A binder for this site on a DUF1232 domain-containing protein from Myxococcota faces a mixed chemical surface. Acidic and basic side chains lie among aromatic and aliphatic ones, mostly on helices, and any polar group stripped of its water needs a new partner in return.

The target sequence is: MAENGFAEAMREAILSLPQDLKAMLRVMEDPDLDDQGRVLASGALLHVLSASNAIPGVKGTLALVDDVLVLRLALERIAQTSPEVVTHHREDEPEIFEPWTVQLDAARAYLGDRGVAVLQKAVDGLPKITFQGHSARECARDQDAATWLYDSVHEAIIQQFEIAPDEVARAVKNAHEILAKVSQRA

The starting design, a 67-residue minibinder, is: MSEKERLLARVRRFYKKPKTFSMEELKDLIEAIEEFLASPKRAELSPKELDLVQRGHRAARLFYDPR

Structure prediction before any mutation:
Amino acid sequence: MAENGFAEAMREAILSLPQDLKAMLRVMEDPDLDDQGRVLASGALLHVLSASNAIPGVKGTLALVDDVLVLRLALERIAQTSPEVVTHHREDEPEIFEPWTVQLDAARAYLGDRGVAVLQKAVDGLPKITFQGHSARECARDQDAATWLYDSVHEAIIQQFEIAPDEVARAVKNAHEILAKVSQRA
Amino acid sequence: MSEKERLLARVRRFYKKPKTFSMEELKDLIEAIEEFLASPKRAELSPKELDLVQRGHRAARLFYDPR
């Protein structure tokens, strides 16, 4: 039998989302992060805050699967140009970031190359994302926009995510729906 | 060391080892940043140093906020 697999990995990732948003904010605020990396971190946070989805037509708990995967893929992209920064955060908070690697590997195994390519295309678009009048580039570069993003993420975290067990179970049953929608984009 | 240099060192230590700060130390750092930025000494910060301190302020507040 395979290990937990995609559905269990996504359940764990969704349940940790408040902690993960704070962790990405900590990466974004690292003074050693290059400009491209900070833009990507900002864009990933805006993606989670907005109604934007990499997978068309996905709503509810399935939209959270999109959010948690985009967050993890963004960190991998950041590591391409700021590997020392990402390593520092992984080593400082292994309890947060070690599960990200496991969860993303499970997603790759389930979604395949074509499914991951759809999500990578969403990551390519993060620098251009705009939400409530603020862009990823502004949030990375302008202190007022960065403070707005900090406040907005905090507001989202303070409002308890209602992750009902039934919604997680439905996400598990609908895992093939995610794959089907991803395949339509290929 | 100048007041500016002491503040920058504290902010850099926070970035390198945030978990070594107690809640009292975090509160003191947040207040020190706010006080420095509200003072005429703010003008002593280069643009890069100002960016570091402003980001440090937000990062420290992340750790200080209750869950």

None of these binders has been made or assayed; their structures and binding effects are all computed.

The first mutant puts lysine in place of Tyr15, in the binder's first helix. The tyrosine rests against target Asp30 and Pro31 and hydrogen-bonds to the backbone of Glu29. The calculation strongly disfavors the swap and finds no reliable binding mode. A flexible, charged chain probably cannot replace the ring's packing.

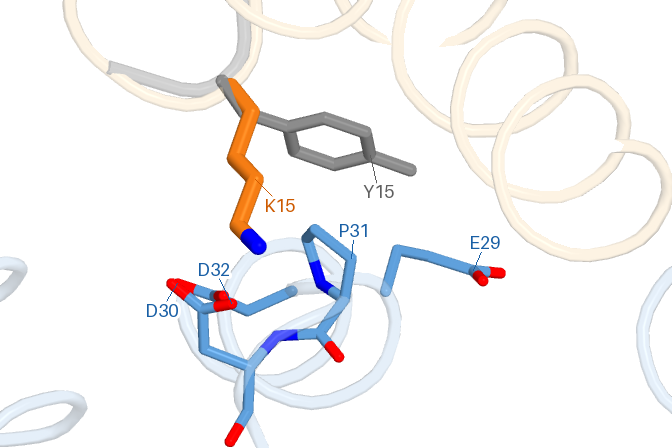
Lysine (orange) in place of Tyr15 (gray), overlaid on the earlier pose, with target Glu29, Asp30 and Pro31 in blue. Dashes in these pictures mark polar contacts in a single prediction; only those that persist from model to model count as bonds in the text.

Histidine in place of Asp51, in helix 4, comes with aspartate in place of Pro66, in the tail. Asp51 hydrogen-bonds to target Gln143, while Pro66 only grazes target Lys22. The pair is strongly disfavored, and without a dependable complex neither swap can be singled out.

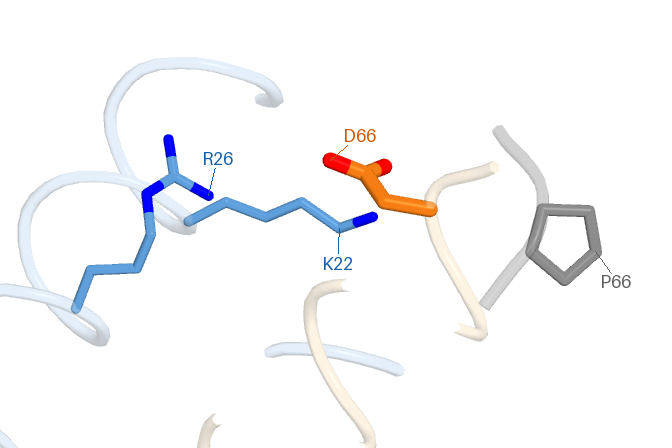
Aspartate in place of Pro66, overlaid on the earlier pose, near target Lys22 and Arg26.

Histidine in place of Gln54 alters a helix 4 residue lying against target Gln143. The calculation is essentially indifferent. Histidine keeps the same contact, which may explain the tie, and the starting design remains the running best.

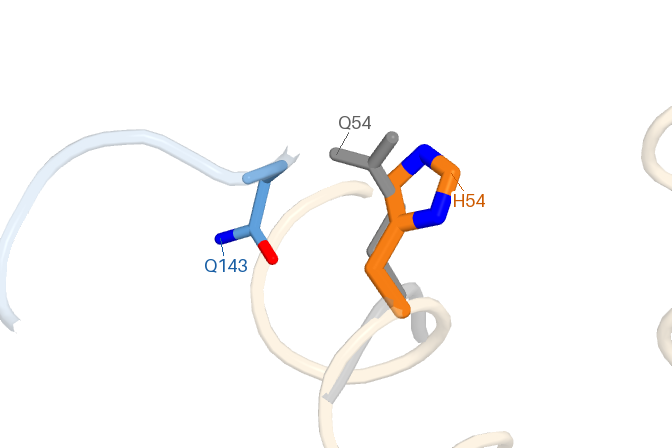
Histidine in place of Gln54, beside target Gln143.

A turn along comes proline in place of Arg58. This arginine forms a salt bridge with target Glu29, hydrogen-bonds to Gln143 and Thr147, and lies against Ala146 and Tyr150. The mutant is heavily disfavored and cannot be placed with confidence. Proline lacks the charged group and probably distorts the helix too.

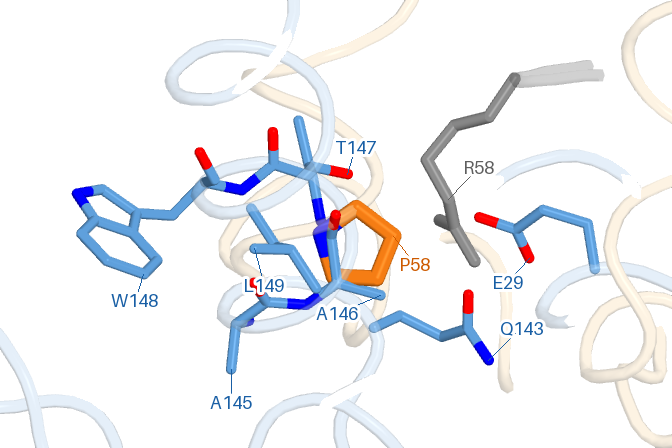
Proline in place of Arg58, overlaid on the earlier pose, with target Glu29, Gln143 and Thr147.

Phenylalanine in place of Arg67 changes the binder's terminal residue, which scarcely reaches target Lys22. The calculation favors this mutant, making it the running best. The ring settles against target Lys22, Tyr150, His154 and Ile157, and its backbone hydrogen-bonds to Lys22. Covering this largely nonpolar patch likely supplies the gain.

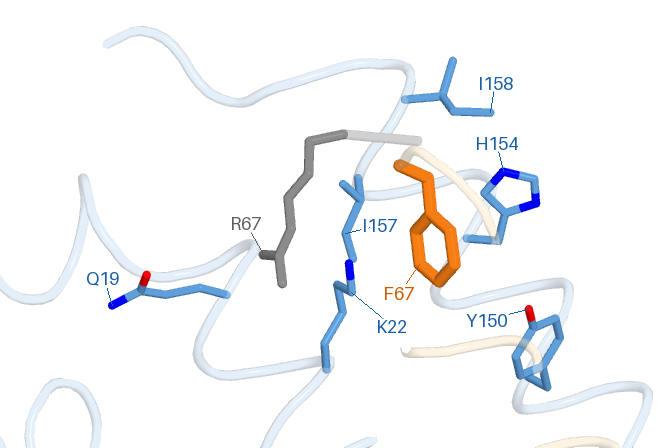
Phenylalanine in place of Arg67, with target Lys22, Tyr150, His154 and Ile157.

Next is glutamine in place of Arg55, in helix 4. The arginine pairs with target Glu29 and hydrogen-bonds to the backbone of Ala140, but also sits against the like-charged target Arg38. The swap is strongly disfavored, leaving no trustworthy complex. The salt bridge seems to outweigh any repulsion.

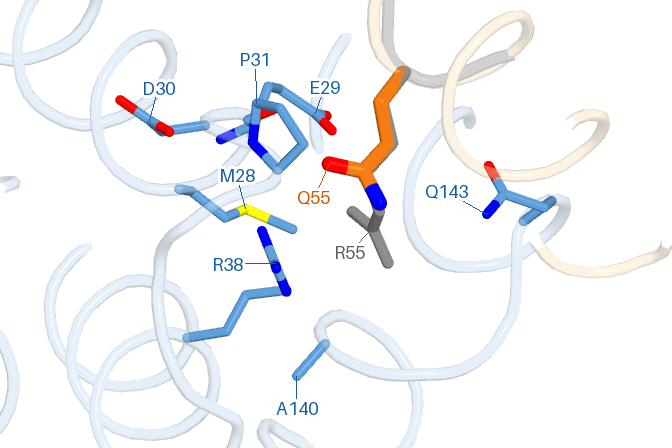
Glutamine in place of Arg55, overlaid on the earlier pose, with target Glu29, Arg38 and Ala140.

Leucine in place of Arg55 presents a hydrocarbon to those same neighbors. It too is disfavored by a wide margin, with no reliable placement, plausibly because it offers neither charge nor side-chain hydrogen bonds.

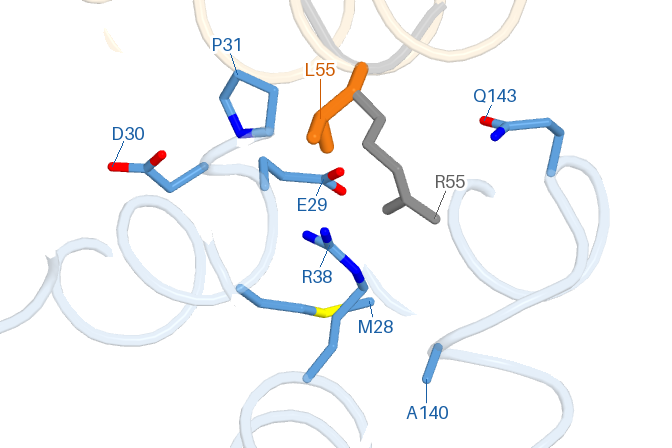
Leucine in place of Arg55, overlaid on the earlier pose, with target Glu29, Arg38 and Ala140.

Another mutant combines leucine in place of Arg58, which links target Glu29 to Gln143 and Thr147, with tyrosine in place of Phe67, on the patch around target Ile157. The calculation strongly disfavors it and yields no convincing complex. Loss of the arginine's polar contacts is a likely cause, though the tyrosine may contribute.

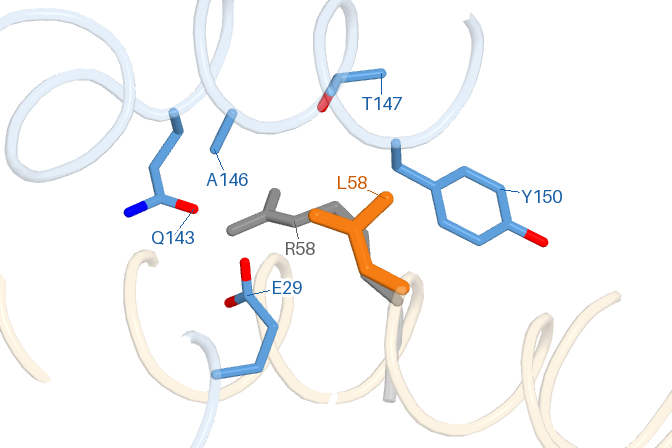
Leucine in place of Arg58, with target Glu29, Gln143, Thr147 and Tyr150.

Tyrosine in place of Asp65 changes a tail residue that now hydrogen-bonds to target Tyr150. The swap is neither favored nor disfavored, and is not kept. The new ring merely brushes target Lys22, so the lost hydrogen bond appears dispensable.

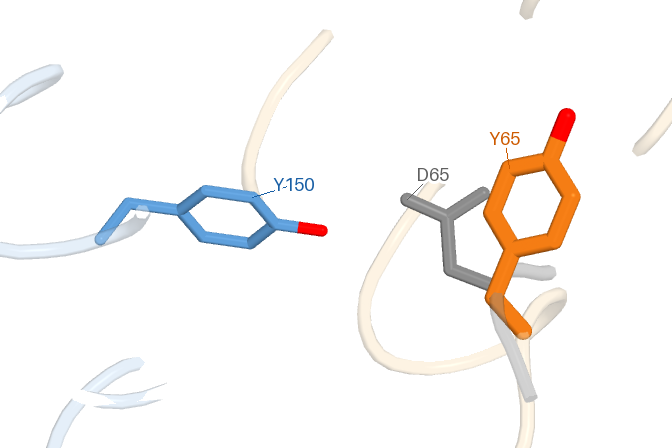
Tyrosine in place of Asp65, near target Tyr150.

Tyrosine in place of Asp51 returns to the residue that hydrogen-bonds to target Gln143. This mutant is sharply disfavored, and its position on the target is uncertain. A bulky ring may fit poorly where a small hydrogen-bond acceptor sits, consistent with the earlier pair containing histidine.

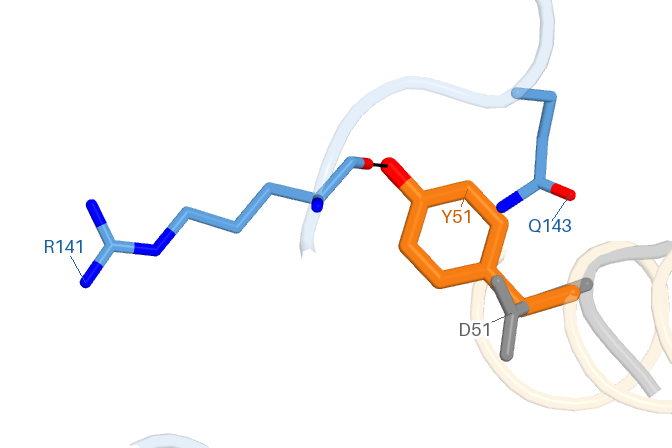
Tyrosine in place of Asp51, near target Arg141 and Gln143.

Aspartate in place of Phe63, late in helix 4, is paired with glutamate in place of Asp65. Phe63 leans on target Arg26, and Asp65 bonds to target Tyr150. Favored by the calculation, the pair joins Phe67 in the running best. Asp63 forms a salt bridge with Arg26, Glu65 keeps the bond to Tyr150, and binder Arg61 gains a salt bridge with target Asp151. Better charge matching is a reasonable explanation, although neither swap is tested alone.

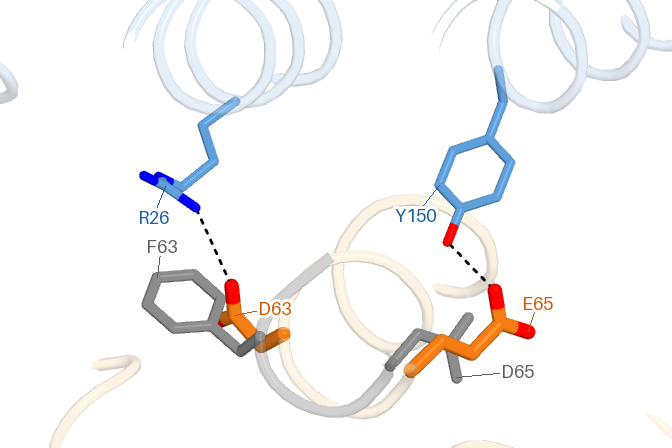
Aspartate in place of Phe63 and glutamate in place of Asp65, with target Arg26 and Tyr150.

Glutamine in place of Arg55 recurs on this new background, where the arginine still engages target Glu29 and Ala140. It is disfavored, though less severely than before. Glutamine touches Glu29 and hydrogen-bonds to its backbone, while binder Tyr15 loses its hold on that residue. A neutral bond apparently does not make up for the ion pair.

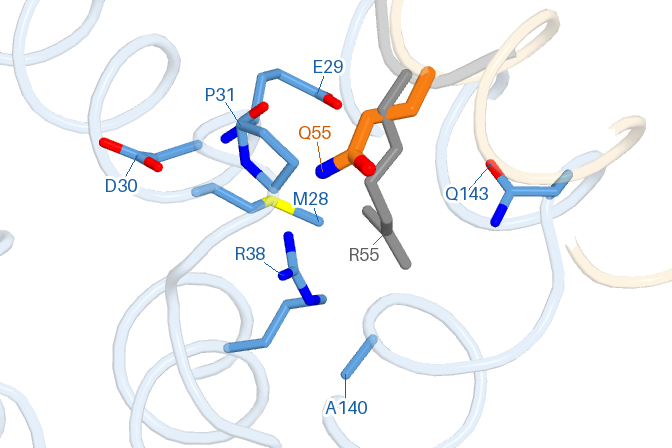
Glutamine in place of Arg55, with target Glu29, Arg38 and Ala140.

Leucine in place of Gln54 and tryptophan in place of Arg55 together alter neighbors touching target Gln143 and Glu29, respectively. The calculation strongly disfavors the combination. Leucine still meets Gln143, and tryptophan reaches target Pro31 and bonds to the Glu29 backbone. The missing salt bridge is again a plausible cause, but the leucine's share is unknown.

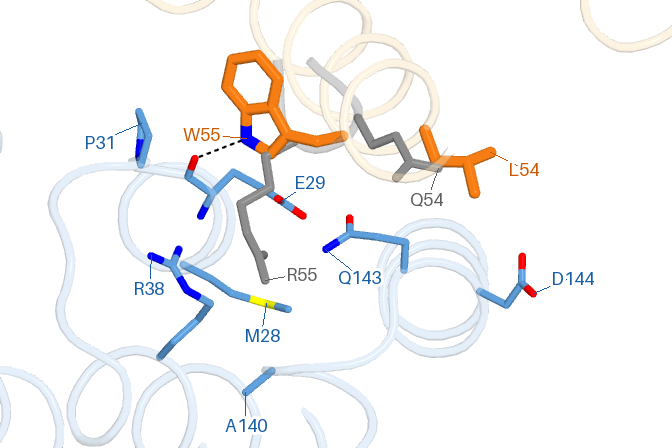
Leucine in place of Gln54 and tryptophan in place of Arg55, with target Glu29, Pro31 and Gln143.

Phenylalanine in place of Tyr15 removes the hydroxyl from a ring that now contacts target Glu29 and Pro31 and hydrogen-bonds to the Glu29 backbone. This swap is favored and carried forward. Phe15 lies across target Glu29, Asp30 and Pro31, and its backbone bonds to target His88. Taken with the lysine result, this suggests that the ring matters more than the hydroxyl.

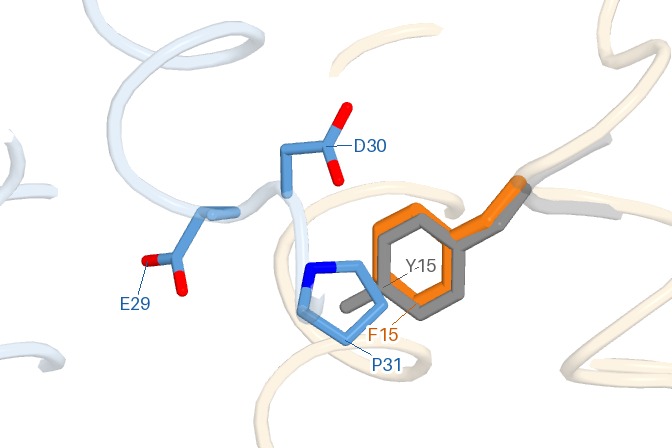
Phenylalanine in place of Tyr15, with target Glu29, Asp30 and Pro31.

Lysine in place of Arg58 retains a positive charge at the position contacting target Glu29, Gln143 and Thr147. The mutant is strongly disfavored, with no credible binding mode. Charge alone seems insufficient, perhaps because arginine's broad guanidinium group can reach several partners at once.

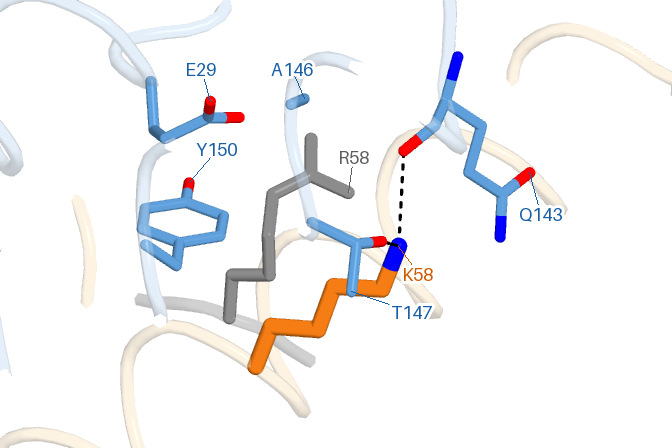
Lysine in place of Arg58, with target Glu29, Gln143 and Thr147.

Asparagine in place of Leu62 accompanies tryptophan in place of Asp63. The leucine, in helix 4, nestles among target Lys22, Leu25, Arg26 and Tyr150, while the aspartate pairs with Arg26. The calculation disfavors the mutant. Asn62 hydrogen-bonds to Lys22 but leaves Leu25, Trp63 lies against target Arg26 and Glu93 without a salt bridge, and binder Phe67 shifts away from target Tyr150 and His154. Either swap could account for the cost.

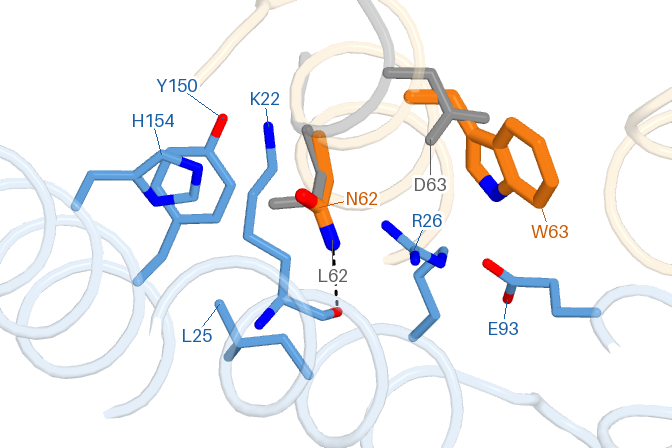
Asparagine in place of Leu62 and tryptophan in place of Asp63, with target Lys22, Leu25, Arg26 and Glu93.

Alanine in place of Leu62 shortens the side chain between target Leu25 and Tyr150. This swap is also disfavored. Alanine offers only a backbone hydrogen bond to target Lys22, and binder Phe67 loses contact with Tyr150. Leucine's nonpolar bulk probably fills this space and helps position the terminal ring.

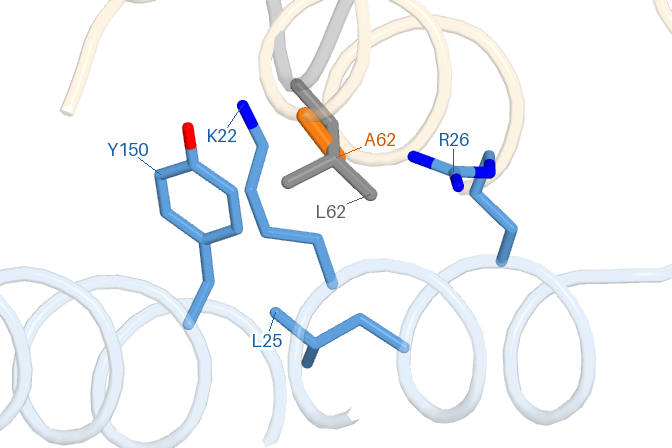
Alanine in place of Leu62, with target Lys22, Leu25, Arg26 and Tyr150.

The best design overall carries Phe15, Asp63, Glu65 and Phe67. The calculation strongly favors it over the start and models its interface with confidence.

Its sequence is: MSEKERLLARVRRFFKKPKTFSMEELKDLIEAIEEFLASPKRAELSPKELDLVQRGHRAARLDYEPF

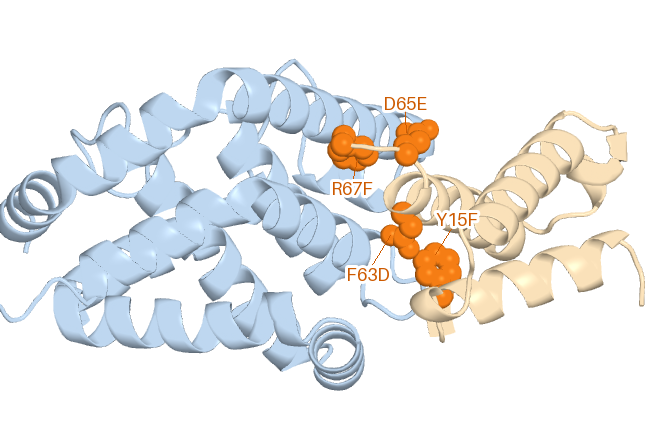
The final complex, with the target pale blue, the binder pale orange and side chains that differ from the start as orange spheres.

Against this target, the predictions favor a polar center on the binder's fourth helix: arginines at 55 and 58 sharing target Glu29, and aspartate at 51 meeting target Gln143. Around it they favor nonpolar packing, with phenylalanine at 15 on target Pro31, leucine at 62 against Leu25 and Tyr150, and phenylalanine at 67 by His154 and Ile157. Aspartate at 63, opposite target Arg26, is favored together with glutamate at 65, while binder positions 54 and 65 tolerate some variation. The changes to avoid, by these predictions, are replacing either central arginine (even with lysine at 58), putting a bulky ring at 51, trading the ring at 15 for a charged chain, and shrinking the leucine at 62.